# Minibinder design against a phage gp6-like head-tail connector protein

The target is the phage gp6-like head-tail connector protein of Intestinimonas butyriciproducens.

Target sequence: MDADKLARLKAYMHAEDEEDGLLCSLYEAAVTYLSGAGISDTPARASLYELAAFGLTLGYYDEMRRTDQDNPRVEENPALRRIINQLKLGEPGVL

Starting binder: SNSSSLSEEERRRIYIEIYAHVAENLAREFEERIEEGASPEELERAYKNLKRAINVAERYLNS

Predicted complex (target, then binder):
């Protein structure tokens, strides 16, 4: 994620500097969602695309904050195991 | 209700996939910080964010 875009995202979300890594990860998830939905980042739609990606990023960030307030789970569950397995399967093969 | 909320069920599946992807990225970041010899404070912050993403996915899996 380029520095100018990150700065615009942080201004859009009123986010603090120490969350840059988290914001980049949430933004990448928003881009992945749009791609999966068949939505491309093209020059003709660049401003609308950014608005959609930033809006999704903010929504994901807000959902995390709501979950932080509601969920103090301490033990591992099947969801965590599945995510770890997905991470292993998603790694490019290194031969 | 489950039967009347096609968009709600679809939203749940989408959010699980989103936070699985976020968790994947944050887990990779955490491993990179370990390999780089990051400070304990930096490792704790990276791990906390990973857990936050997993907790969101867990909430939707359990709902």
């Amino acid at each position: 994620m380029d520095a100018d875009k990150l700065a615009r995202l942080k201004a859009y979300m009123h986010a603090e500097d120490e969350e840059d890594g988290l914001l980049c990860s949430l933004y990448e998830a928003a881009v992945t969602y749009l791609s999966g939905a068949g939505i491309s980042d093209t020059p003709a739609r660049a401003s609308l695309y950014e608005l959609a990606a930033f809006g999704l990023t903010l929504g994901y960030y807000d959902e995390m904050r709501r979950t932080d307030q509601d969920n103090p789970r301490v033990e591992e569950n099947p969801a965590l195991r599945r995510i770890i397995n997905q991470l292993k399967l998603g790694e490019p093969g290194v031969l | 209700s489950n039967s009347s909320s096609l968009s709600e069920e679809e939203r749940r599946r989408i959010y699980i996939e989103i936070y699985a992807h976020v968790a994947e990225n944050l887990a990779r970041e955490f491993e990179e910080r370990i390999e780089e010899g990051a400070s304990p404070e930096e490792l704790e912050r990276a791990y906390k964010n990973l857990k936050r993403a997993i907790n969101v996915a867990e909430r939707y899996l359990n709902s």

All structures and binding outcomes here are computed predictions, not measurements.

## The target's D68 and aromatic patch

Binder R52, on helix 2, lies against target M64 and forms a salt bridge with target D68. Which way does affinity move with R52K?

Result: Downward, by prediction, so the starting design remains the parent, the best design so far. The mutant has no reliable bound structure. Lysine keeps the charge but may be a poor substitute for arginine's longer reach and flat tip.

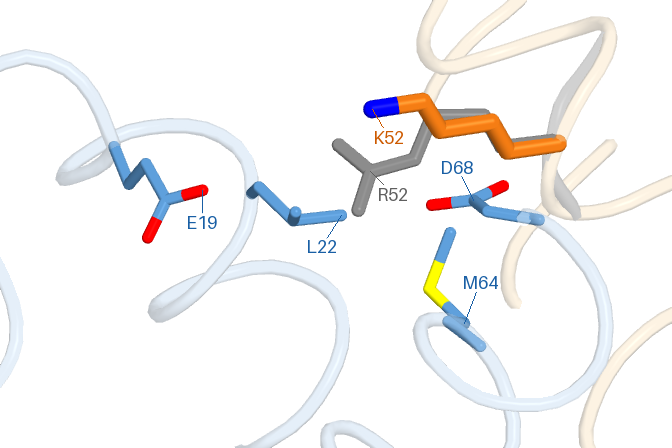
R52K laid onto the parent complex, with the old side chain gray, the new one orange, and target E19, L22, M64 and D68 blue. Here and below, any dashes link polar atoms that lie close in one sampled model; the text follows the consensus of the predictions, so the two can differ.

On helix 1, binder I18 rests on target Y33 and Y60, while binder E24 has no lasting contact. In which direction do I18R and E24M shift affinity?

Result: Downward; predicted affinity drops. The binder's placement becomes uncertain. Burying a charge against the tyrosines could be costly, though the two replacements cannot be judged separately.

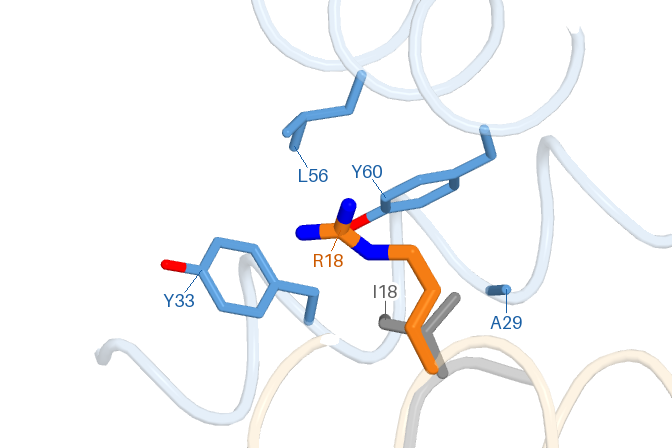
I18R overlaid near target A29, Y33, L56 and Y60.

Binder I18V shortens the side chain on those same tyrosines, and A23G changes a residue with no steady target contact. Should the pair go into affinity maturation?

Result: No; it is predicted to undermine binding. No dependable arrangement emerges. Valine may cover the rings less well, and glycine may loosen helix 1.

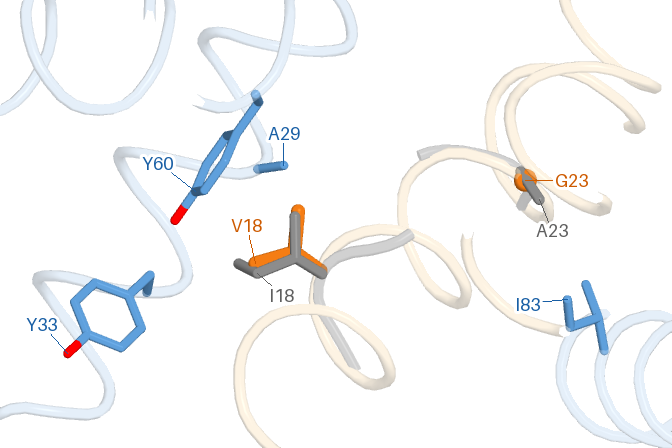
I18V and A23G overlaid near target A29, Y33, Y60 and I83.

## Helix 1 beside target S25

Binder E29 only grazes target G21 and S25. Is E29D an upgrade?

Result: Yes, a predicted upgrade, and this mutant becomes the parent. D29 makes equally little contact, but binder N25 now rests against target S25 and hydrogen-bonds to its backbone. The shorter acid may help indirectly, letting the neighboring helical turn settle.

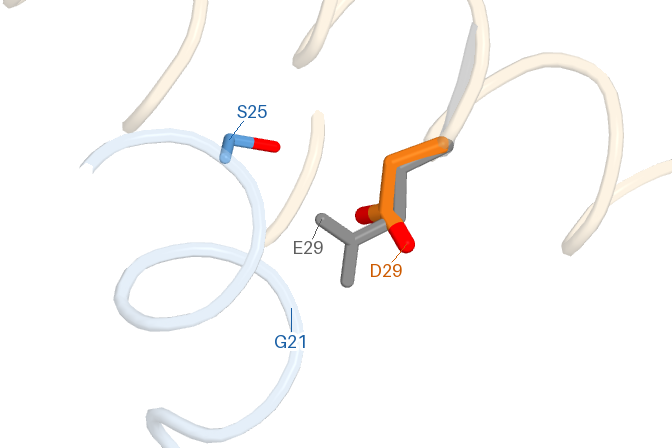
E29D beside target G21 and S25.

Binder I18 meets target Y33 and Y60, and binder L26 meets target L22 and S25. Would you keep or drop a mutant with I18H and L26E?

Result: Drop it; predicted binding suffers greatly. The binder cannot be placed with confidence. Both replacements put polar groups at sites of nonpolar packing, where shedding water is probably expensive.

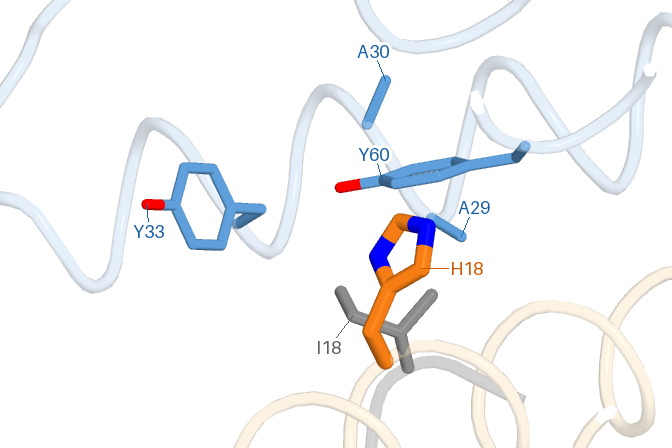
I18H overlaid near target A29, A30, Y33 and Y60.

## Helix 2 and the target's leucines

Binder R52 touches target M64 and pairs with target D68, while binder N55 brushes target T67. Do R52L and N55T leave binding intact?

Result: Yes, predicted binding is about the same, and the parent stays. L52 contacts target M64, T67 and D68 without the salt bridge, and T55 leans on target T67. The binder shifts, its R33 and R45 forming salt bridges with target E19. These gains may offset the loss.

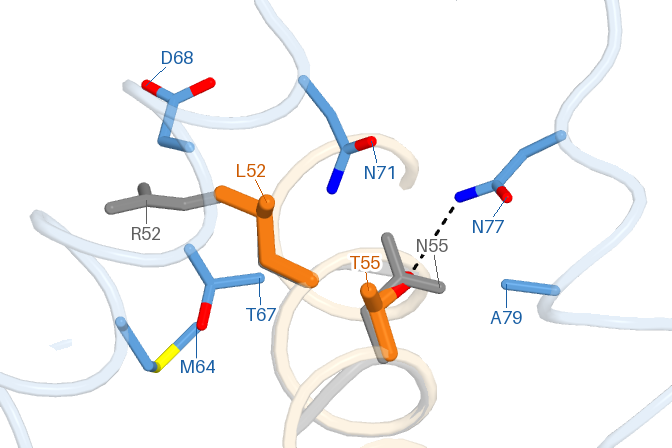
R52L and N55T near target M64, T67 and D68.

Binder I18 sits on the target's tyrosine pair, and binder R45, on helix 2, touches target E18 and hydrogen-bonds to its backbone. Where does affinity go with I18F and R45A?

Result: Sharply downward, by prediction. There is no trustworthy bound structure. Phenylalanine may crowd the tyrosines, alanine may forfeit arginine's contacts, or both.

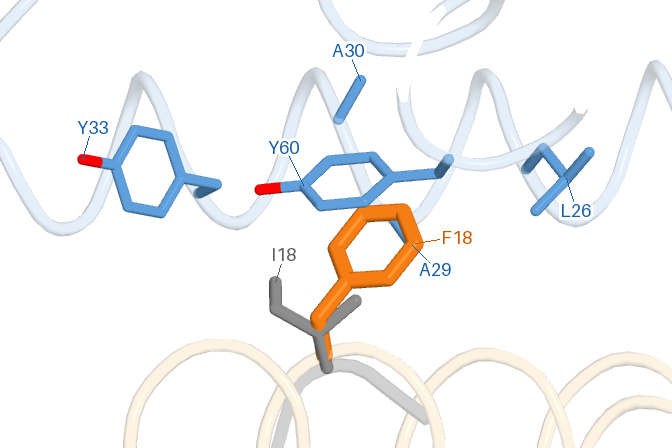
I18F among target L26, A29, Y33 and Y60.

Binder V22, midway along helix 1, nestles against target L26. Can you predict how V22M shifts affinity?

Result: Downward; computed affinity falls steeply. The mutant finds no convincing fit. Since this replacement stands alone and remains hydrophobic, the likely problem is shape: the site seems to lack room for a longer side chain.

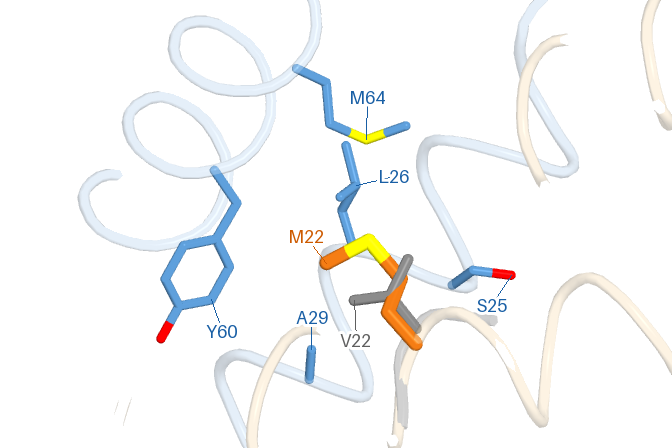
V22M near target S25, L26, A29, Y60 and M64.

Binder D29 skims target G21 and S25, and binder N49, on helix 2, touches target L22. Should D29E and N49E go forward?

Result: No; they are predicted to undermine binding badly. Both positions keep their contacts. Binder N25 trades target S25 for a hydrogen bond to target E28, binder H21 loses its packing on target T32, and binder R52 gains a salt bridge to target E19. Undoing E29D probably contributes, and E49 may be repelled by target E18 and E19.

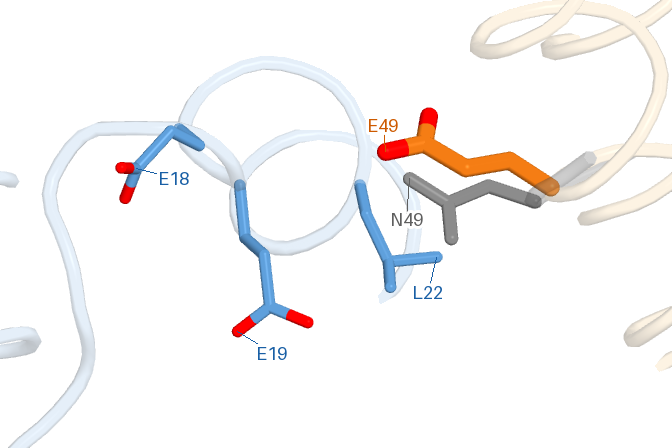
N49E beside target E18, E19 and L22.

## Target Y60 through E76

Binder Y19, on helix 1, lies against target Y60 and E63 and hydrogen-bonds to the former's backbone. Is Y19W an upgrade?

Result: Yes, modelled binding improves, and W19 joins the parent. It spans target L26, Y60, E63 and M64 and hydrogen-bonds to that glutamate. The broader ring probably fills this largely nonpolar surface better, outweighing the loss of the backbone bond and of binder R59's hydrogen bond to target T67.

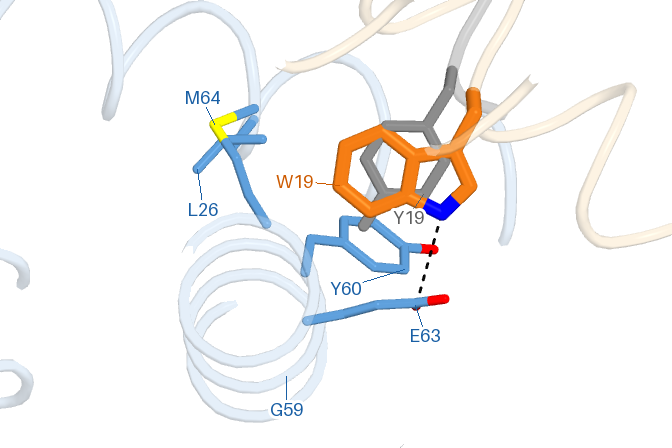
Y19W among target L26, Y60, E63 and M64.

Binder R11 forms a salt bridge with target E76, and binder R59 forms one with target D70. Would you keep a mutant carrying R11V and R59H?

Result: Drop it; computed binding suffers heavily. V11 scarcely reaches target R73, while H59 rests on target P72 and R73. Both salt bridges vanish, and the new packing apparently cannot replace the attraction to this acidic target.

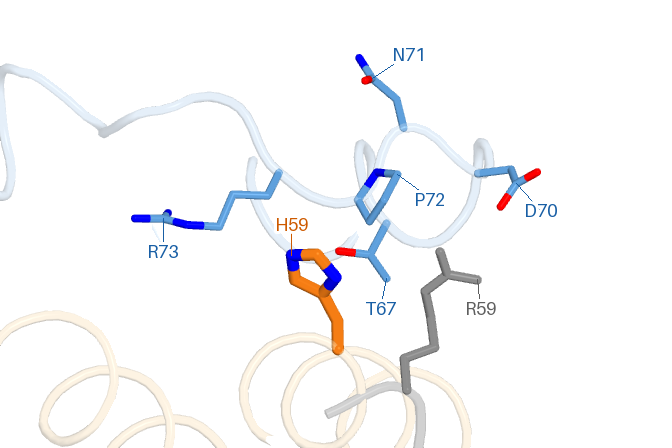
R59H near target T67, D70, P72 and R73.

Binder R52 still contacts target M64 and pairs with target D68. With D29 and W19 in the parent, does R52K leave binding intact?

Result: No, it severely impairs predicted binding. K52 touches only target M64. Binder W19 loses target L26 and its hydrogen bond to target E63, and binder R11 loses target E76. Charge alone seems insufficient. Arginine and the earlier leucine both pack against target D68, so that contact may matter.

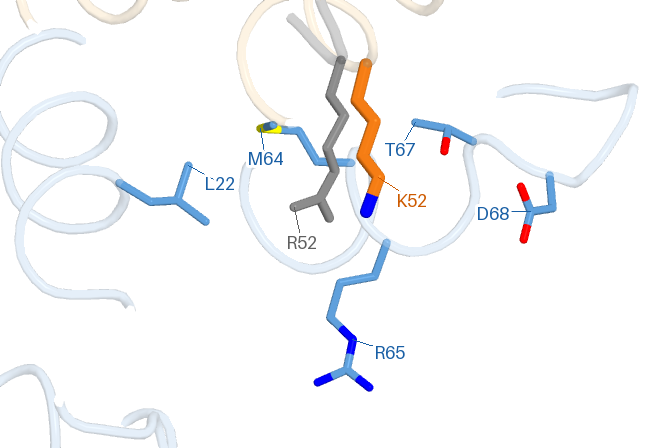
R52K near target M64, R65, T67 and D68.

Binder I18 covers target Y33 and Y60, and binder H21 touches target T32. Which way does affinity move with I18T and H21E?

Result: Hardly anywhere, by prediction, and the parent is retained. T18 keeps only target Y60, while E21 contacts target A29 and hydrogen-bonds to target T32. Binder W19 loses its bond to target E63. Gains at position 21 may balance the losses.

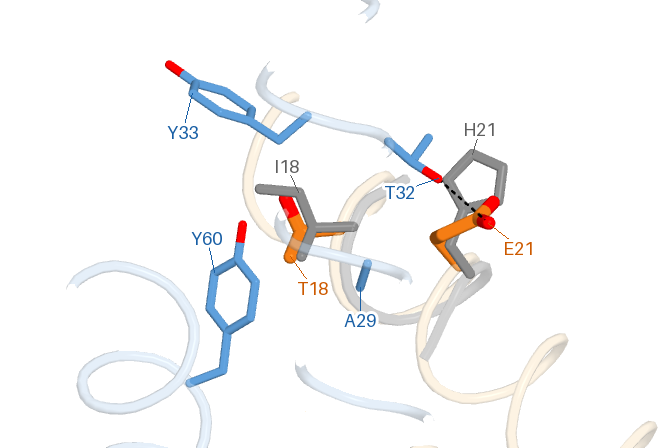
I18T and H21E facing target A29, T32, Y33 and Y60.

Binder I18 lies on the target's tyrosines, and binder V56, on helix 2, fits against target E63, M64 and T67. In which direction do I18M and V56K push affinity?

Result: Downward; a large drop is expected. The bound arrangement is unresolved. A long, charged lysine may not suit valine's snug site, and flexible methionine may also contribute.

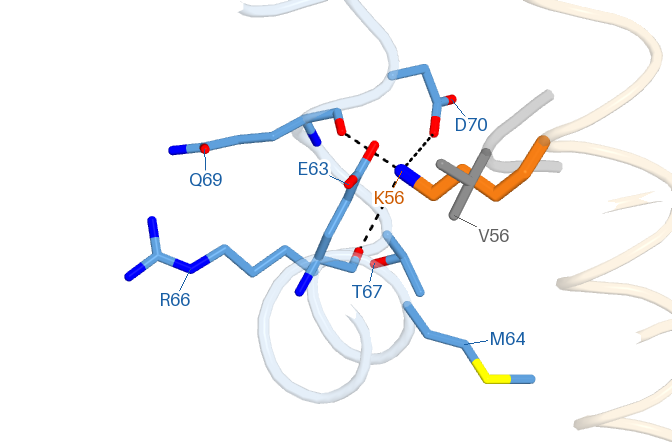
V56K near target E63, M64 and T67.

## The rim near target T67, T32 and S25

Binder R33 lightly touches target G21, as binder N55 does target T67. Should R33K and N55R enter affinity maturation?

Result: Yes; they are predicted to boost binding, and both join the parent. K33 stays marginal, but R55 forms a salt bridge with target D68. The binder shifts so that its R45 pairs with target E19 and its N49 hydrogen-bonds there too. Binder R11's bridge to target E76 and binder W19's bond to target E63 are lost. Better charge pairing plausibly explains the gain, though neither replacement is tested alone.

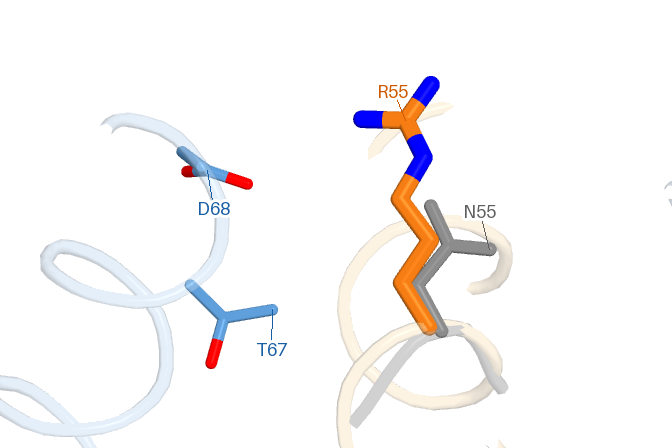
N55R beside target T67 and D68.

Binder H21 leans on target T32, while binder E31 has no persistent target contact. Are H21N and E31W an upgrade?

Result: Yes, a computed upgrade, and both are carried forward. N21 contacts target A29 as well as T32, the binder shifts again, and its R59 loses the bridge to target D70. The smaller asparagine may allow a closer fit. W31 makes no stable target contact, so any part it plays is unexplained.

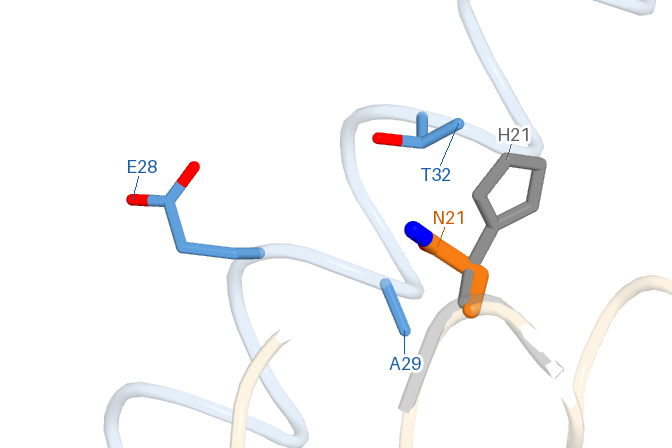
H21N beside target E28, A29 and T32.

Binder I18 still meets target Y33 and Y60, and binder L26 rests on target L22 and S25. Would you keep or drop I18T with L26N?

Result: Drop it; predicted binding is far weaker. T18 loses target Y33 and N26 hardly reaches its partners, although binder R59 gains a salt bridge with target E63. I18T was tolerated alongside H21E, which casts suspicion on L26N, but thinner packing at both sites may add up.

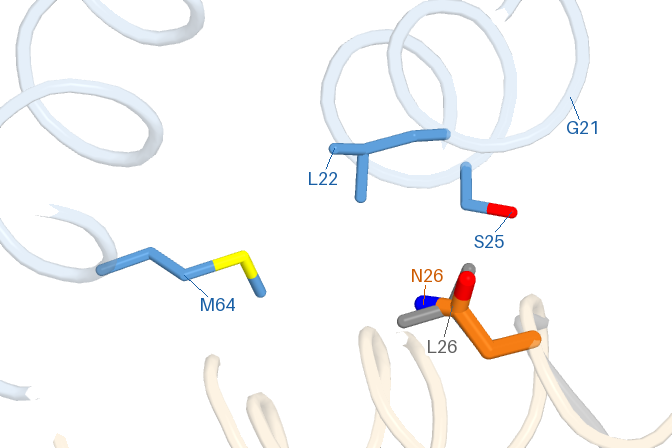
L26N near target G21, L22, S25 and M64.

## The whole interface

The best design carries Y19W, H21N, E29D, E31W, R33K and N55R. It is predicted to bind far better than the start, with a confidently modelled interface.

Final binder: SNSSSLSEEERRRIYIEIWANVAENLARDFWEKIEEGASPEELERAYKNLKRAIRVAERYLNS

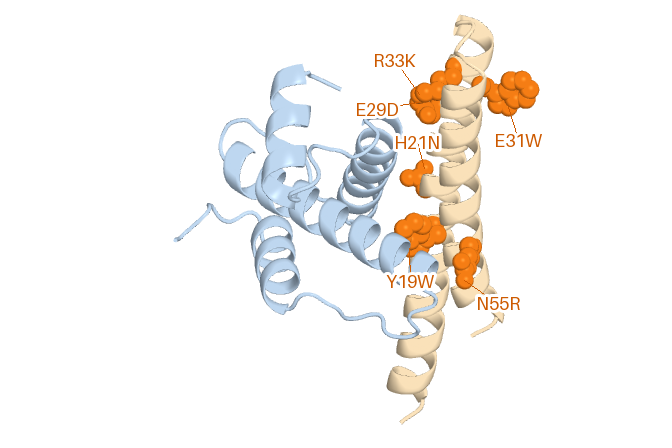
The final complex, with the target pale blue, the binder pale orange and side chains that differ from the start as orange spheres.

The predictions favor a hydrophobic center shaped to the target: binder I18 on target Y33 and Y60, a broad aromatic W19 across target L26, Y60, E63 and M64, compact V22 on target L26, binder L26 on target L22, and binder V56 by target M64.

Around it, they favor short polar side chains on binder helix 1 (N21, N25 and D29) and arginines facing the target's acids. In the final model, binder R11, R45 and R52 pair with target E76, E19 and D68 respectively, while binder R59 and Y60 hydrogen-bond to target T67 and E63.

They disfavor methionine at binder position 22 and lysine at 52, conservative though both look. With less certainty, because the replacements come in pairs, they also disfavor most departures from isoleucine at 18, polar residues at 26, lysine at 56, an acid at 49, and removing the arginines at 11 and 59 together.